The target is a DUF302 domain-containing protein from Betaproteobacteria.

Target sequence: MRQRKESASFEALKAEAFIRGESTLSVVCDRPFDEVALQLEGSIVANDLGILQVHDFRRLLQAKGMSLEHNCRVYEVCNPRLTAQLIDIDPGLAHVLPCRISMHDQGGVTTVTTPMPSALMTEFSHAANVARLARTFEAGLQRVLRGLL

Starting binder: SVLEFLKEVRSDPEKAERFAELVKERFGPKSELGKALYRAYEVARLRGASPEEAVKAAEEFYKQYQ

A model of the two together, with the target as the first chain:
Amino acid sequence: MRQRKESASFEALKAEAFIRGESTLSVVCDRPFDEVALQLEGSIVANDLGILQVHDFRRLLQAKGMSLEHNCRVYEVCNPRLTAQLIDIDPGLAHVLPCRISMHDQGGVTTVTTPMPSALMTEFSHAANVARLARTFEAGLQRVLRGLL
Amino acid sequence: SVLEFLKEVRSDPEKAERFAELVKERFGPKSELGKALYRAYEVARLRGASPEEAVKAAEEFYKQYQ
């Protein structure tokens, strides 16, 4: 049977939300920005990551007299144990730490994206243990994003 | 028609880059169809598609569900 309701078509599109780019992991959420932000913050903490800083660009730029139509926010996150191990191996990795999770809204959806530590760190450091630790960190970030589904 | 709009946008790289803006203009900011078209575009872009390829993904979504 080929017939489908239009609302069912839109619900089917929502089912494909976990997206792998070349060097990024993303989810696209149909929920409003503020709702997704609360869920993301909770998921970060639930997966043993720390939030070191939050950069709310719309609020920042509005305070400086500029307007942004869209919300845009960056969370600097770390896994304290993995961060300590990575820096101990190669302190030059401070160049690409802490990991940043970004989110923005546009077109009625909220997109959350993080770089893949396995891509980001191994291009910058060739130390043998860095690739393994980056994959461990990446698995944690995957769990964080999956918690938004 | 919606297909004519999507084909026009897909054939022009600058329009394809402005897909969110053009969808908002065509369908309004609260259109469920506009939101679904943009979502298909955004998913394709996040996977590495060019703007033109991402508009094509929105077009293929629309064809599948009309």

Every structure and binding outcome here was computed, and none was measured.

## Step 1: Arg39Gln + Glu42Tyr

In the starting binder, the first parent, both residues sat on helix 3. Arg39 lay against the target's Leu13 and Val28, hydrogen-bonded to the Val28 backbone and formed a salt bridge with Asp30. Glu42 hydrogen-bonded to the target's His104 and Thr111.

With this pair, predicted binding worsened sharply, and no reliable bound structure emerged. Losing the salt bridge or crowding the target's strands with tyrosine could each have been responsible.

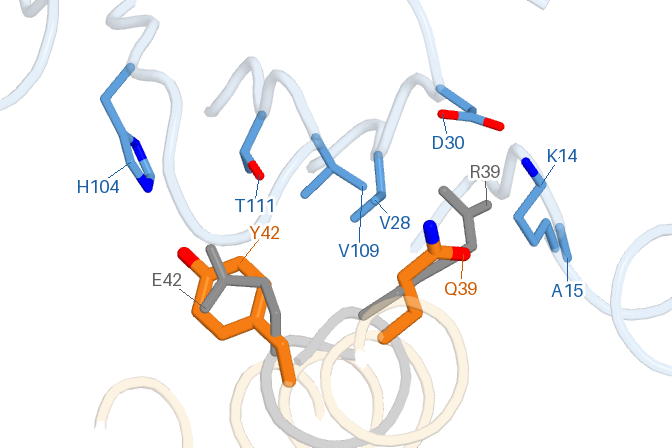
Arg39Gln + Glu42Tyr near the target's Val28, Asp30, His104 and Thr111, with old side chains gray, new ones orange and target residues blue. These views use one predicted model apiece and draw its polar contacts as dashes; only those that persist from model to model count as bonds in the text.

## Step 2: Tyr38Asn

The binder's Tyr38, also on helix 3, hydrogen-bonded to the target's Gln106 and rested on Gln106, Gly107 and Val109.

Once the binder took on asparagine, its modelled engagement was impaired. Asn38 touched only Gly107, bonding to its backbone, which probably could not make up for the ring's broad coverage.

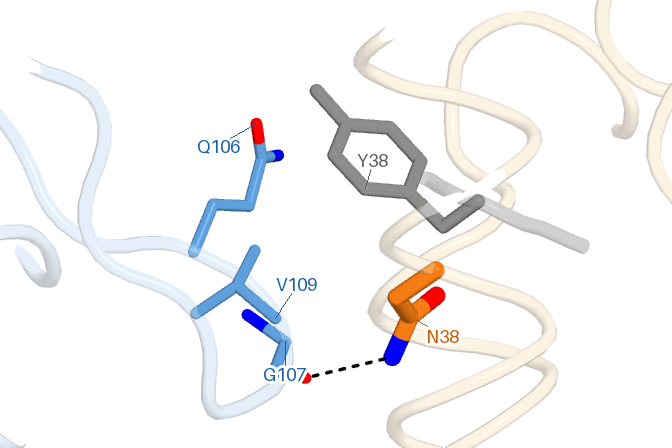
Tyr38Asn beside the target's Gln106, Gly107 and Val109.

## Step 3: Glu32Ile + Ala36Val

The binder's Glu32 and Ala36, a turn apart on helix 3, both touched the target's Phe10.

This variant's predicted engagement faded badly, leaving its placement uncertain. Both new side chains branch close to the backbone, which may have strained the helix or crowded Phe10.

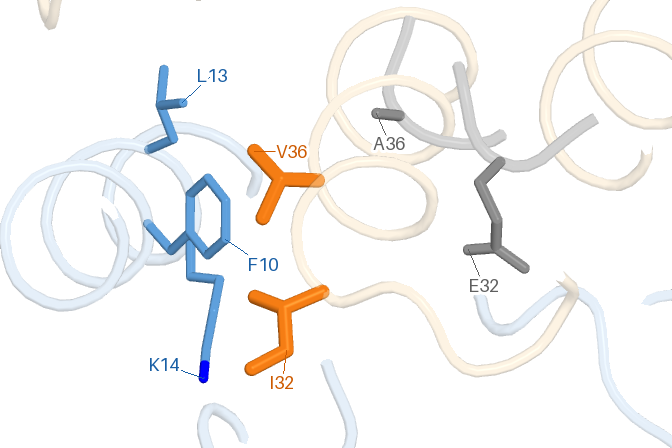
Glu32Ile + Ala36Val near the target's Phe10, Leu13 and Lys14.

## Step 4: Arg39Val + Leu46Glu

Arg39 linked the binder to the target's Leu13, Val28 and Asp30. Farther along helix 3, Leu46 covered the target's strand residues Ile19, Ser26 and Thr111.

The computed verdict was strongly unfavorable, with no convincing complex. Valine lacks arginine's reach, and glutamate may have put a charge where leucine had excluded water.

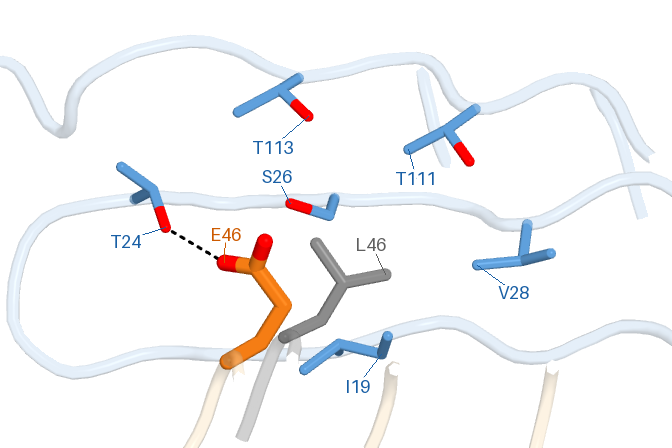
Leu46Glu among the target's Ile19, Ser26 and Thr111.

## Step 5: Leu46Tyr

This time the binder's Leu46, lying over the target's Ile19, Ser26 and Thr111, changed alone.

The predicted effect was strongly negative, and the binder found no dependable position. The site seemed to suit a compact, nonpolar side chain better than a long, rigid ring with a polar tip.

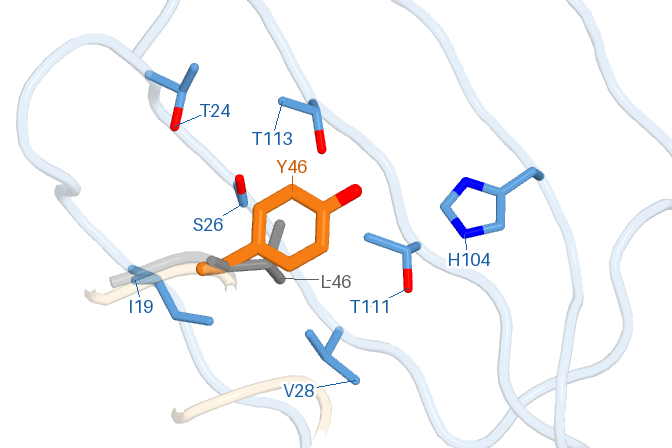
Leu46Tyr with the target's Ile19, Ser26, Val28 and Thr111.

## Step 6: Glu32Asp + Arg39Asn

The binder's Glu32 touched the target's Phe10, while Arg39 stretched across Leu13, Val28 and Asp30.

Modelled binding became much worse, and no trustworthy pose remained. Both replacements are shorter and less comfortable in a helix, so either may have cost reach or stability.

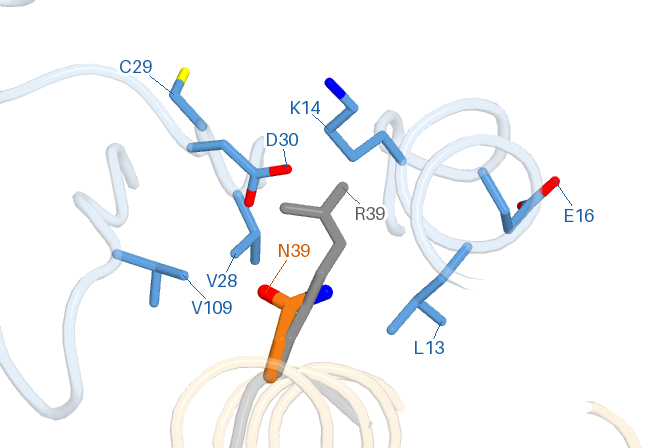
Arg39Asn, overlaid on the parent's pose, near the target's Leu13, Val28 and Asp30.

## Step 7: Leu46Gln + Phe61Ser

The binder's Leu46 sat on the target's Ile19, Ser26 and Thr111. Phe61, on helix 4, leaned against the target's Phe10 and Leu13.

With these mutations, engagement was expected to be severely impaired, and the docking was unreliable. Each traded a hydrophobic side chain for a polar one, plausibly weakening a separate patch.

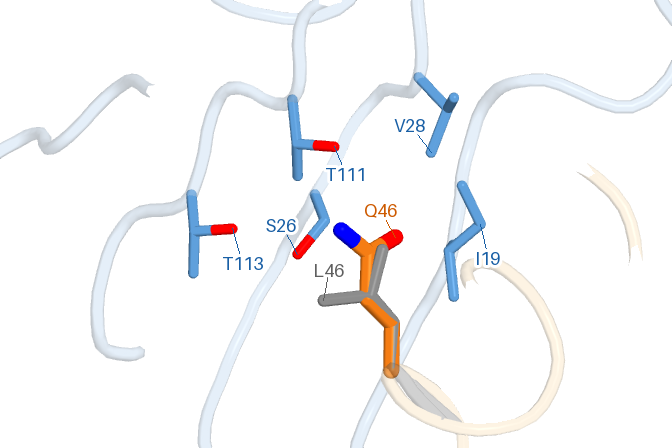
Leu46Gln, overlaid on the parent's pose, near the target's Ile19, Ser26 and Thr111.

## Step 8: Arg39Phe + Phe61Leu

The binder's Arg39 paired with the target's Asp30 and contacted Leu13 and Val28, while Phe61 touched Phe10 and Leu13.

Predicted engagement intensified, and this variant became the parent. Phe39 settled against the target's Ala15, Glu16, Val28 and Val109, whereas Leu61 made no consistent contact. The binder's Leu33 and Tyr65 now reached Phe10 and its Glu42 reached Val28, though Leu46 left Thr111. Burying the ring may have outweighed the lost salt bridge, but this step could not separate the two mutations.

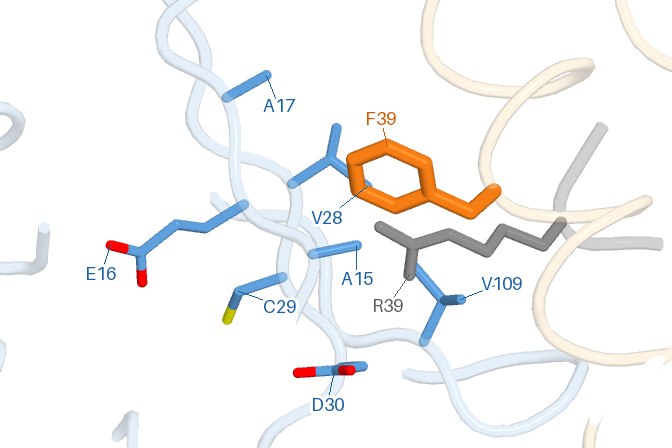
Arg39Phe among the target's Ala15, Glu16, Val28 and Val109.

## Step 9: Leu33Ile + Leu46Glu

On the new parent's helix 3, Leu33 touched the target's Phe10, and Leu46 touched Ile19 and Ser26.

The computed call was strongly unfavorable, with no credible bound arrangement. A charge beside the hydrophobic Ile19 was again a suspect, although isoleucine's branching could also have contributed.

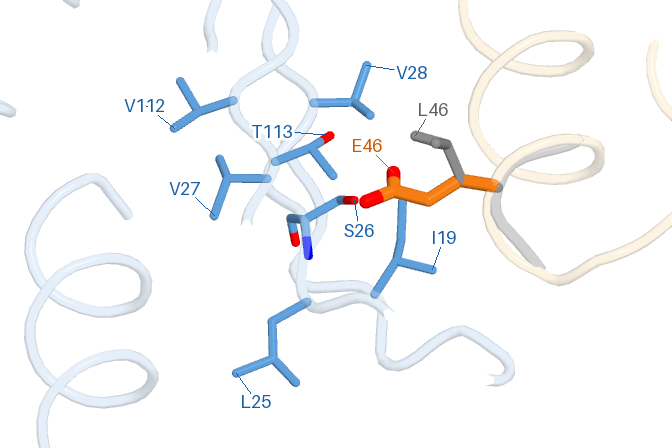
Leu46Glu, overlaid on the parent's pose, near the target's Ile19, Ser26 and Val28.

## Step 10: Leu33Met + Lys35Arg

The binder's Leu33 rested on the target's Phe10, and nearby Lys35 lay against Asp30 and Gly108.

The effect on predicted binding was negative. Met33 kept the Phe10 contact, while Arg35 formed a salt bridge with Asp30 and touched Gly108 and Val109. These reasonable-looking contacts did not explain the decline.

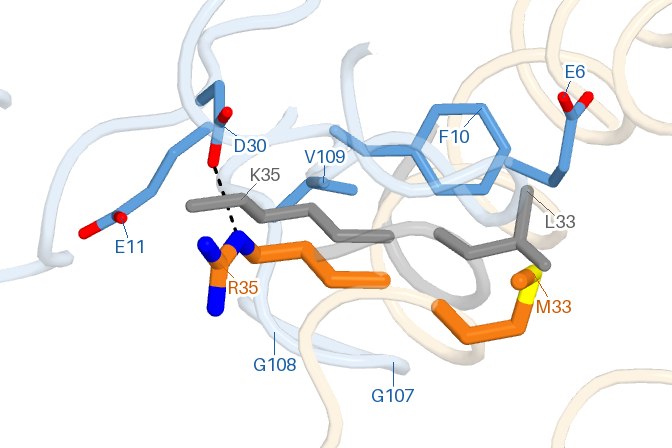
Leu33Met + Lys35Arg with the target's Phe10, Asp30, Gly108 and Val109.

## Step 11: Leu33Met + Ala36Ser

The binder's Leu33 and Ala36 both bordered the target's Phe10.

Here modelled binding improved, and both mutations were carried forward. Met33 touched Phe10 and Glu11, and Ser36 stayed against Phe10 while hydrogen-bonding to its backbone. The binder's Leu37 joined in at Phe10 and Phe39 reached the target's Ala17, while Tyr65 lost touch with Leu13. Serine probably offered a hydrogen bond for little added bulk, though it was never tried without the methionine.

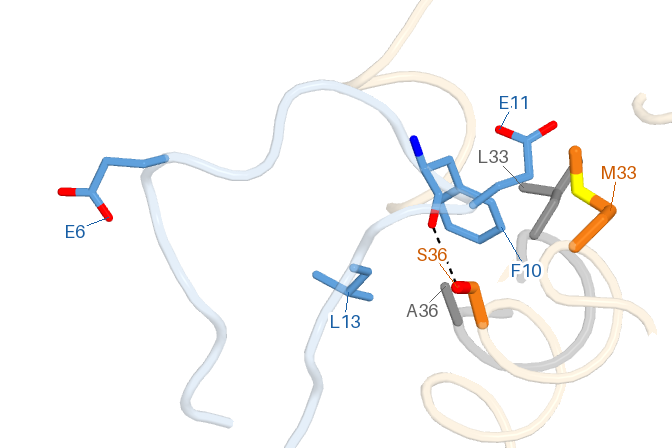
Leu33Met + Ala36Ser around the target's Phe10 and Glu11.

## Step 12: Glu32Arg

In this parent, the binder's Glu32 lay against the target's Glu11.

With arginine in place, predicted engagement was enhanced, giving a new parent. Arg32 still touched Glu11 and also hydrogen-bonded to its backbone. That bond, along with relief from neighboring negative charges, likely helped. The binder also picked up contacts from Lys35 to Val109, Leu46 to Thr111 and Leu61 to Leu13, while giving up packing from Lys35 to Asp30, Phe39 to Val109 and Glu42 to Val28.

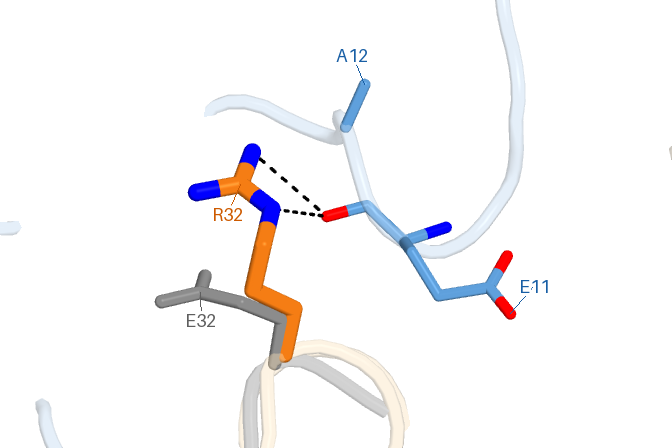
Glu32Arg beside the target's Glu11 and Ala12.

## Step 13: Phe39Arg

The binder's Phe39, which covered the target's Ala15, Glu16, Ala17 and Val28, reverted to its starting residue.

Modelled engagement fell steeply. Arg39 hydrogen-bonded to the target's Leu13 backbone, touched Val109 and formed a salt bridge with Asp30. The binder's Lys35 lost its own Asp30 salt bridge, bonding to the backbone instead. Arginine thus seemed merely to take over an existing charge pair while abandoning the patch the ring had covered.

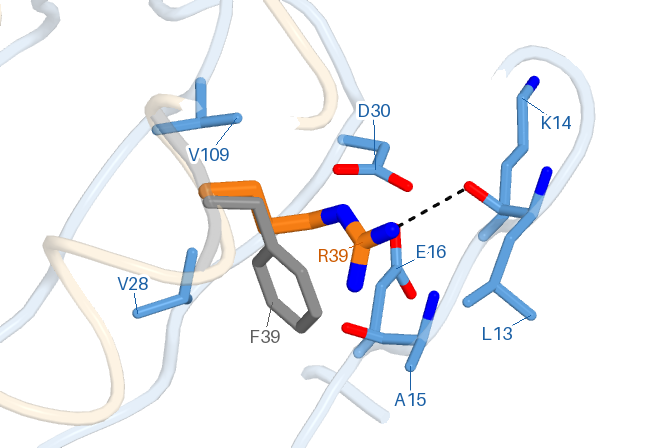
Phe39Arg near the target's Leu13, Ala15, Val28 and Asp30.

## Step 14: Ser36Glu + Phe39Tyr

The binder's Ser36 bonded to the target's Phe10 backbone, and Phe39 lay over Ala15, Glu16, Ala17 and Val28.

The prediction was strongly unfavorable, and the binder shifted. Glu36 touched Phe10 without the hydrogen bond. Tyr39 bonded to the Val28 backbone and contacted Phe10, Leu13, Lys14, Val28 and Val109. New hydrogen bonds formed elsewhere, but the binder's Met33 came away from Phe10 and Glu11. Either glutamate's bulk or tyrosine's hydroxyl may have forced a poorer fit.

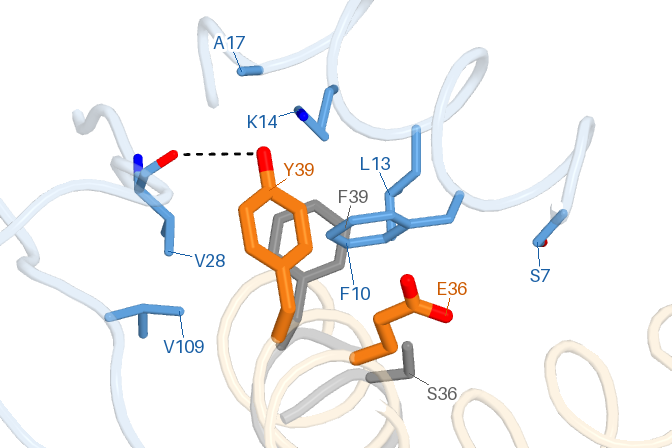
Ser36Glu + Phe39Tyr with the target's Phe10, Leu13, Lys14 and Val28.

## Step 15: Arg32Met + Met33Lys

The binder's Arg32 bonded to the target's Glu11 backbone, while Met33 touched Phe10 and Glu11.

The computed effect was strongly negative. Met32 touched Glu11 but lost the hydrogen bond. Lys33 kept methionine's contacts and added a salt bridge to Glu11, which apparently could not offset the missing bond, a charge beside Phe10, or both.

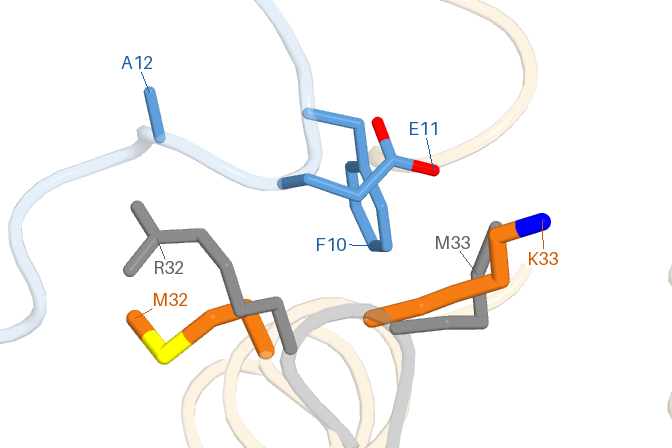
Arg32Met + Met33Lys near the target's Phe10, Glu11 and Ala12.

## Step 16: Arg32Val + Leu61Met

The binder's Arg32 held the target's Glu11 backbone, and Leu61 touched Phe10 and Leu13.

Predicted binding worsened greatly. Val32 touched only Ala12, and Met61 only Phe10. The binder also lost Ser36's hydrogen bond, Leu37's contact with Phe10 and Met33's with Glu11, suggesting that one or both mutations loosened its hold on this whole helical segment.

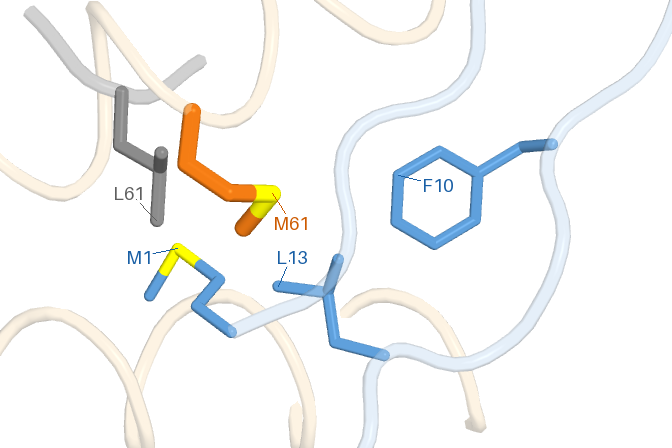
Leu61Met beside the target's Phe10 and Leu13.

## What the target wants

The best design came from step 12 and carried Glu32Arg + Leu33Met + Ala36Ser + Arg39Phe + Phe61Leu. It was predicted to bind far better than the start, with a confidently modelled interface.

Final binder: SVLEFLKEVRSDPEKAERFAELVKERFGPKSRMGKSLYFAYEVARLRGASPEEAVKAAEELYKQYQ

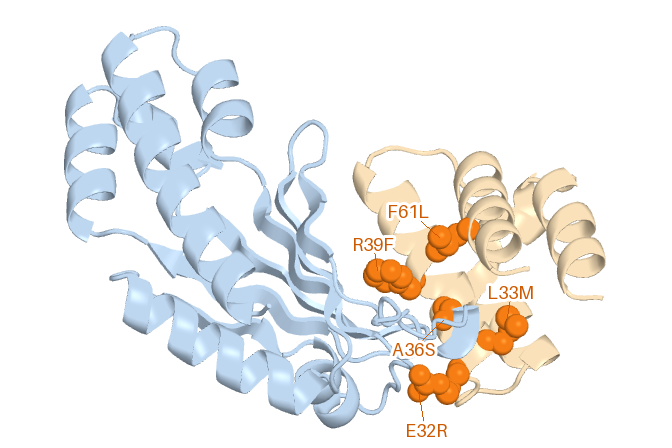
The final complex, with the target pale blue, the binder pale orange and the mutated side chains as orange spheres.

The predictions favored a largely hydrophobic collar around the target's Phe10, built from the binder's Met33, Leu37, Leu61, Tyr62 and Tyr65. Beside it, they favored backbone hydrogen bonds from a small serine at 36 and a long, positive arginine at 32.

Farther along helix 3, they preferred tyrosine at 38 over the target's Gln106 loop, phenylalanine at 39 over Ala15 to Ala17 and Val28, and leucine at 46, which joined Val43 and Arg47 on Ile19. The binder's Lys35 and Glu42 supplied polar links to Asp30 and Thr111, though neither was mutated alone. Its Lys24, never varied, paired with Glu69.

The predictions argued against shrinking Tyr38, restoring Arg39 or putting tyrosine at 46. Variants with polar or charged residues at 46, or larger ones than serine at 36, also fared badly, though always alongside another mutation. Overall, they favored close nonpolar packing with well-placed hydrogen bonds, and a new salt bridge was no guarantee of a gain.